# Designing a Minibinder Against an Okeania Pentapeptide Repeat Protein

The target is a pentapeptide repeat-containing protein from an unclassified Okeania, possibly just one domain of it.

Target sequence: MNKQEFLKYYMAGQRVFNGIVLRGVDLSGANLERIILNDVNLSNTNLVNANLESADFSYTDFTNANLSGANLDYTKWCGSNLTNANLTNASLTSIIFDGANLTGTNMTNADNLTGSMKDAVFYNTIMPDGSVFTDPHHAFLIEMWEWELKD

The binder is an 85-residue helical miniprotein.

Starting design: SKELKERTQNHFKSYVRNRIQGFSPEEREEILDKAMDIFEEEYKPFKAEREAGLKGEEFIDKLEDLLNIISAKADELIAEFEAAQ

The site centers on a helical stretch of the target, where H137, F140, L141, M144, W145 and W147 offer aromatic and nonpolar surfaces beside the acidic E143 and E148. Nearby loops contribute N81, N101, D119, V121 and D135. The binder approaches mainly with helices 1 and 3. All structures and binding changes here are computed, with nothing measured in the lab.

## 1. E57->I and I60->F

This variant is predicted to weaken binding relative to the starting design. In binder helix 3, E57 only grazes target W145, while I60 rests against M144 and W145. Phenylalanine may be too bulky there, but the variant cannot be placed reliably, and either mutation could be responsible.

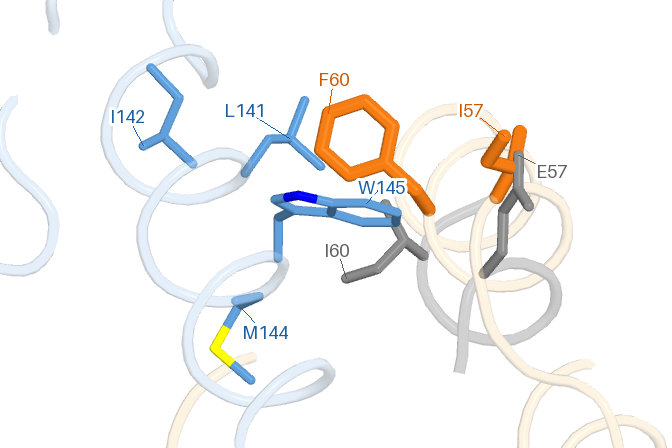
I60->F and E57->I near target L141, M144 and W145, with old side chains gray, new ones orange and target residues blue. Dashes in these pictures mark polar contacts in a single prediction; only those that persist from model to model count as bonds in the text.

## 2. N18->D and L63->G

Predicted binding weakens, and the binding mode becomes uncertain. N18 in helix 1 hydrogen-bonds to target N101, and aspartate replaces its neutral amide with a charge. Glycine removes the side chain that covers target L141 and M144, and may also loosen helix 3.

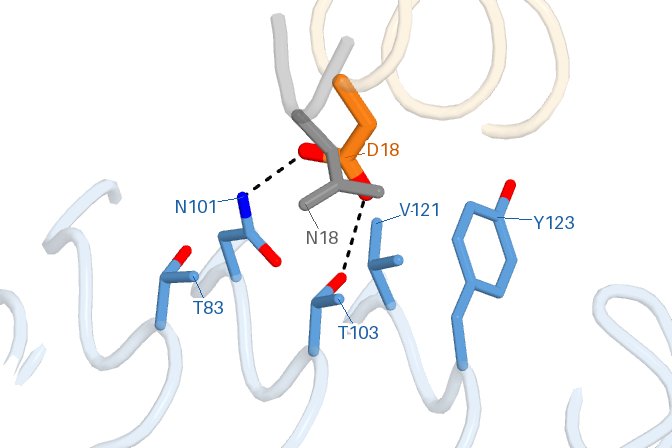
N18->D beside target T83, N101 and V121.

## 3. E3->P and L63->F

The pair is predicted to weaken binding. Binder E3 has little contact with target W147, but proline could disturb the start of helix 1. A rigid ring at 63 may fit L141 and M144 less well than leucine. No dependable complex emerges to test either idea.

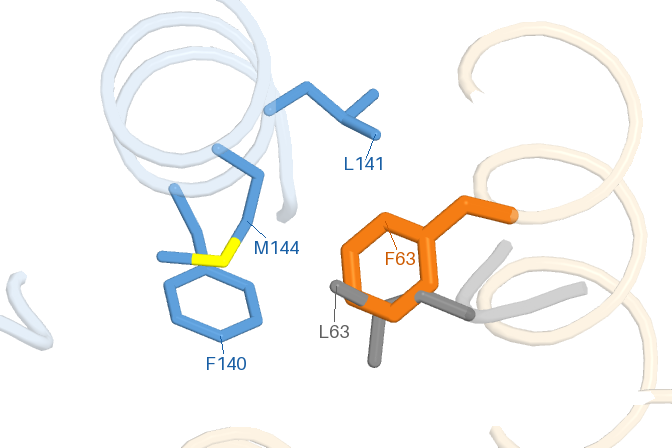
L63->F beside target F140, L141 and M144.

## 4. R7->K and Q21->E

Predicted binding is essentially unchanged, so the starting design stays. In helix 1, K7 exchanges arginine's salt bridge with target E143 for contact with F140, M144 and W147. In the following loop, E21 loses glutamine's hydrogen bond to target N81, while binder L67 gains a backbone hydrogen bond to H137. Gains and losses may cancel.

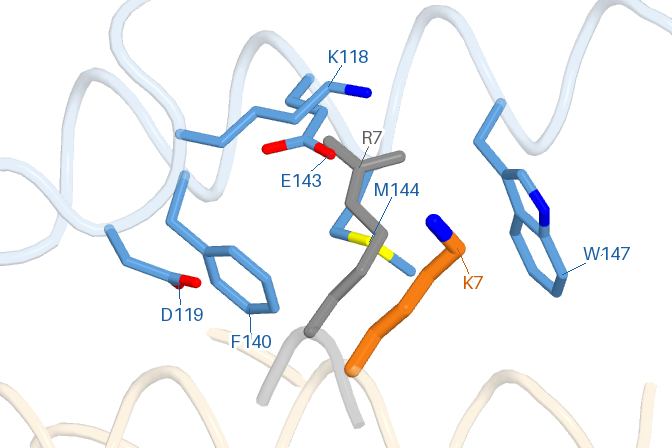
R7->K among target F140, E143, M144 and W147.

## 5. Y43->F and E64->Y

These mutations are predicted to strengthen binding, and both enter the best design so far. Position 43 in helix 2 makes no lasting target contact with either residue. In helix 3, E64 touches target L141 but sits near the like-charged D135. Tyrosine removes that repulsion, hydrogen-bonds to D135 and lies against D135, H137 and L141. Binder E3 and R7 also gain contact with W147 and M144, respectively. Y64 is the likelier cause, though it is not tested alone.

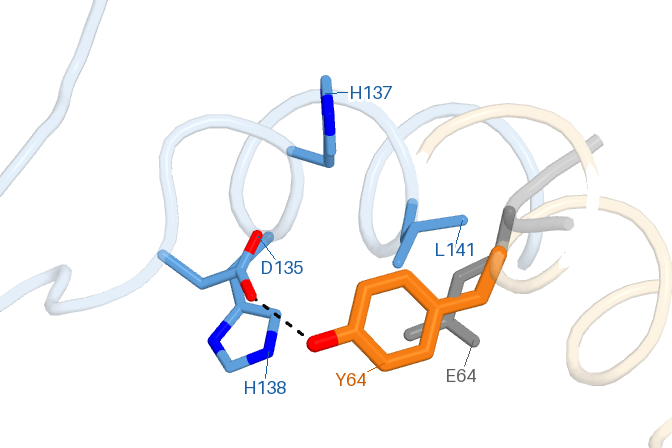
E64->Y among target D135, H137 and L141.

## 6. E57->D and L67->F

Against the new best design, this variant is predicted to weaken binding. Aspartate shortens a side chain that scarcely reaches target W145. L67 in helix 3 nestles among target H137, F140 and L141, where a ring may cause crowding, although the modelled complex is too uncertain to confirm this.

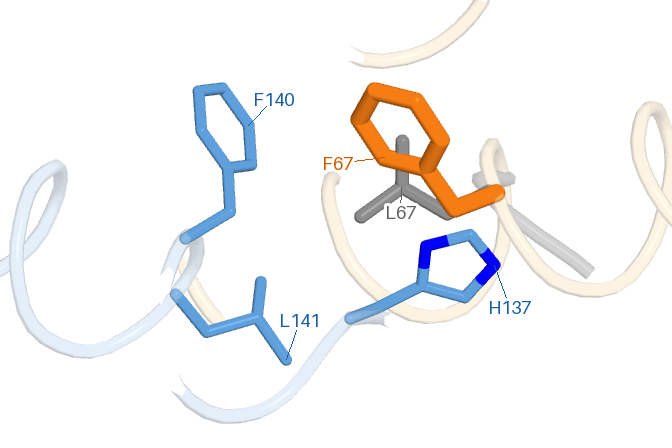
L67->F beside target H137, F140 and L141.

## 7. R7->E and N10->Y

The prediction is weaker binding, with no settled placement. Binder R7 pairs with target E143 and lies along F140, M144 and W147, so glutamate would turn attraction into repulsion. Tyrosine also adds bulk in helix 1, where N10 just brushes target D119.

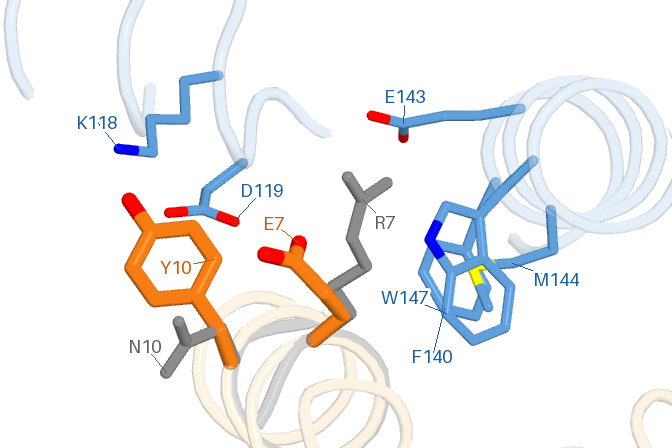
R7->E and N10->Y laid onto the earlier design's pose, near target D119, F140, E143 and W147.

## 8. I60->F

On its own, this mutation is predicted to weaken binding. The contact of I60 with target M144 and W145 gives way to an unresolved interface. Being hydrophobic is apparently not enough here, and isoleucine's compact shape probably matters. This mutation could also account for variant 1.

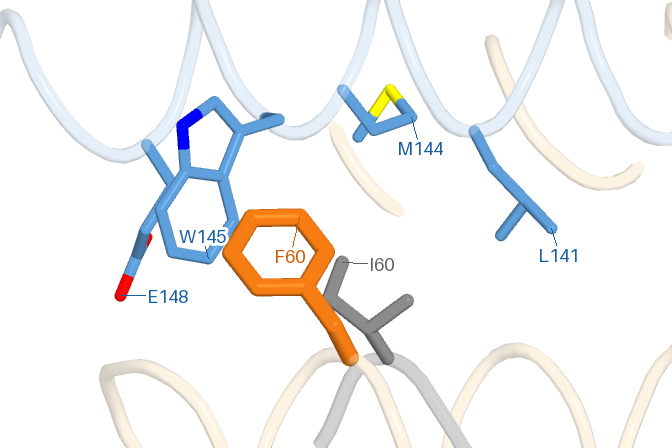
I60->F beside target L141, M144 and W145.

## 9. N18->S

This single mutation is predicted to strengthen binding greatly and joins the best design so far. Just before the change, N18 touches target N101 and V121 but lacks its original hydrogen bond. S18 keeps both contacts and adds a backbone hydrogen bond to N101, while binder E57 settles against W145. The smaller side chain may let helix 1 sit more comfortably against the target's loops.

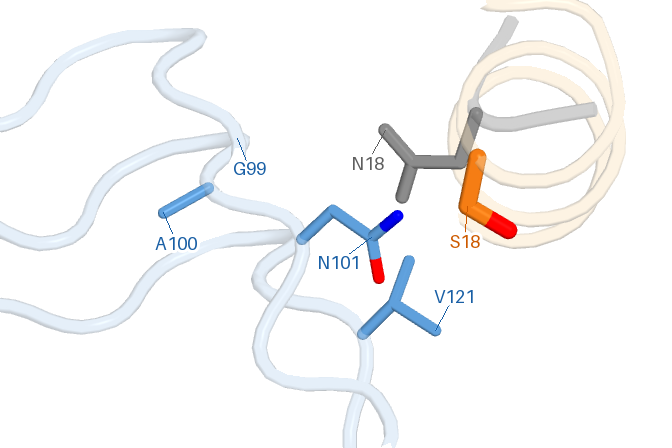
N18->S beside target G99, N101 and V121.

## 10. R19->V and L67->W

Predicted binding weakens sharply, leaving no credible arrangement. R19 in helix 1 has no consistent target contact, whereas L67 meets target H137 and F140. Crowding by tryptophan is the more direct explanation, but valine could also destabilize its helix.

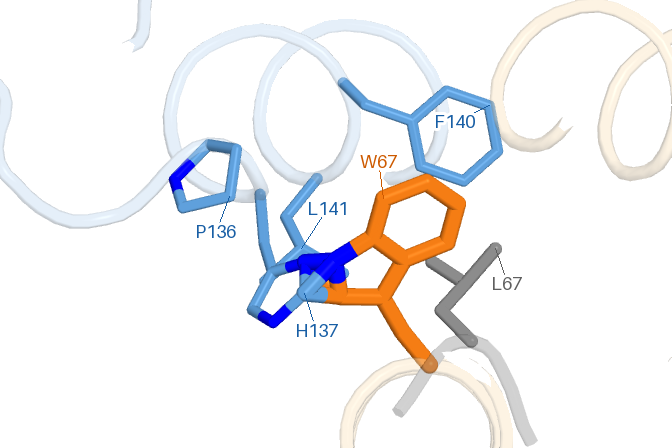
L67->W beside target H137, F140 and L141.

## 11. E57->L

This mutation makes no appreciable difference to predicted binding and is not kept. Glutamate and leucine both lean on target W145, suggesting that a more hydrophobic side chain adds little at this edge.

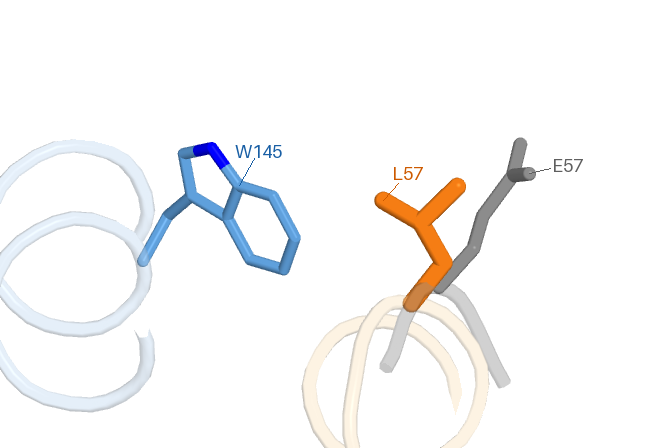
E57->L beside target W145.

## 12. H11->P and F59->R

Together these are predicted to weaken binding severely. Binder H11 hydrogen-bonds to target H137 and touches F140. Proline cannot supply that side-chain bond and tends to break a helix. Arginine might seem to suit target E148, but it displaces the F59 ring that lies against this residue. With the complex poorly defined, their effects cannot be separated.

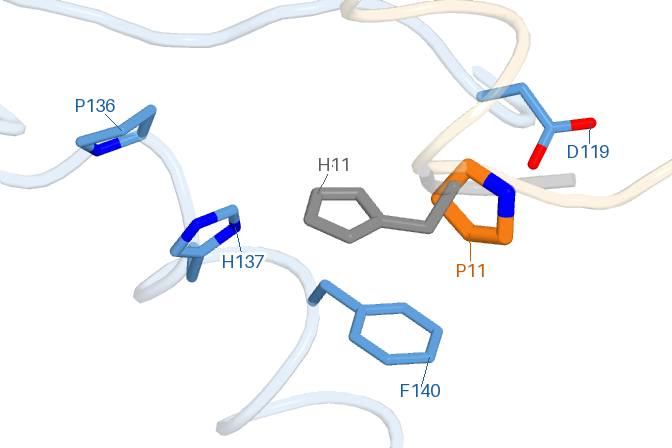
H11->P laid onto the earlier design's pose, near target H137 and F140.

## 13. R7->F and Y15->V

The variant is predicted to strengthen binding and becomes the best design so far. F7 gives up the salt bridge to target E143, keeps contact with F140 and M144, and reaches W147, which binder E3 releases. Further along helix 1, V15 retains target H137 but loses P136. An aromatic ring plausibly suits the nonpolar patch at 7, though the smaller residue at 15 may also help.

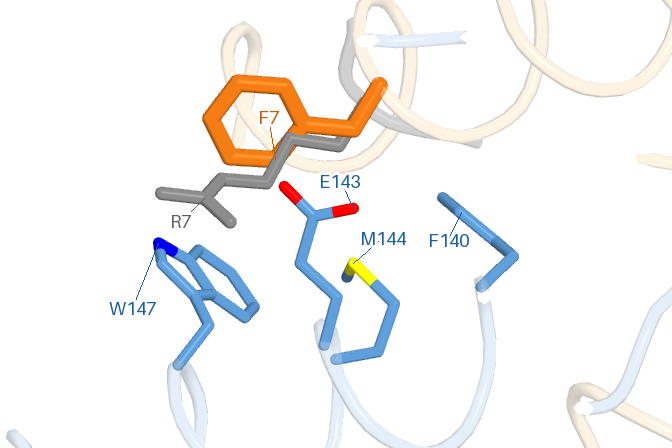
R7->F among target F140, E143, M144 and W147.

## 14. T8->F and V15->M

A large weakening of binding is predicted, and the binder's position becomes unclear. In helix 1, T8 skims target F140 and V15 touches H137. Both replacements are larger, but position 15 previously held tyrosine, so size alone is a poor explanation there. The contacts leave the cause open.

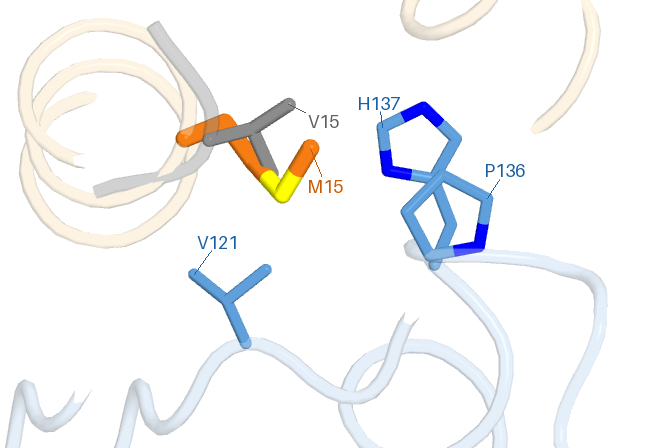
V15->M near target V121, P136 and H137.

## 15. S14->H and L67->R

This combination is predicted to weaken binding greatly, without a trustworthy pose. In helix 1, S14 hydrogen-bonds to the backbone of target D119, a close approach that histidine may not manage. Arginine puts a long, charged side chain where leucine meets target H137 and F140. Either could be costly.

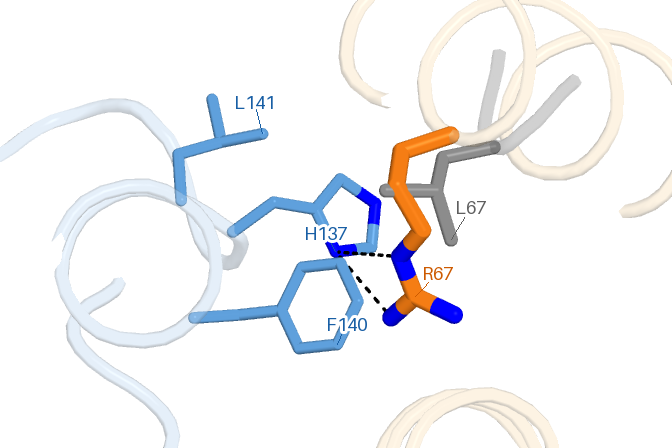
L67->R beside target H137, F140 and L141.

## 16. S18->D and Y64->F

Predicted binding is much weaker, and the interface is no longer well defined. Aspartate brings a charge beside target N101 and V121, while phenylalanine lacks the hydroxyl that bonds to D135. Both reasons are plausible, but neither is isolated.

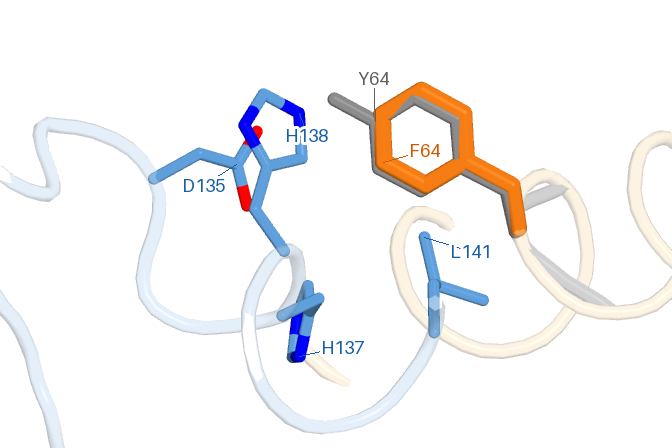
Y64->F laid onto the earlier design's pose, near target D135, H137 and L141.

## What the target wants from a binder

The best design overall is variant 13, carrying R7->F, Y15->V, N18->S, Y43->F and E64->Y. It is predicted to bind far more strongly than the start, with a confidently modelled interface.

Final design: SKELKEFTQNHFKSVVRSRIQGFSPEEREEILDKAMDIFEEEFKPFKAEREAGLKGEEFIDKLYDLLNIISAKADELIAEFEAAQ

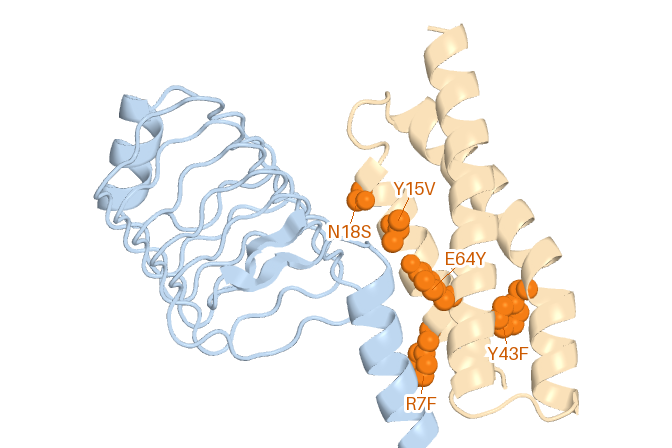
The final complex, with the target pale blue, the binder pale orange and side chains that differ from the start as orange spheres.

The predictions favor well-fitted nonpolar side chains along the target's helical stretch. Binder L4 and F7 cover W147, with F7 also reaching F140 and M144. Aliphatic I60, L63 and L67 span W145, M144, L141, F140 and H137.

Polar contacts surround this core. Binder H11 and S71 hydrogen-bond to target H137, Y64 to D135, S14 to the D119 backbone, and Q21 to N81 and N101. Target E148 is held by binder R50, F59 and the G56 backbone. A small serine at binder position 18 has the clearest support as an individual gain, even though its backbone hydrogen bond is absent from the final model.

The clearest thing to avoid is phenylalanine at binder position 60. Evidence from paired mutations also argues, less firmly, against aromatic rings at 63 or 67, glycine at 63, arginine at 67, acids at 7, 18 or 64, and proline in helix 1.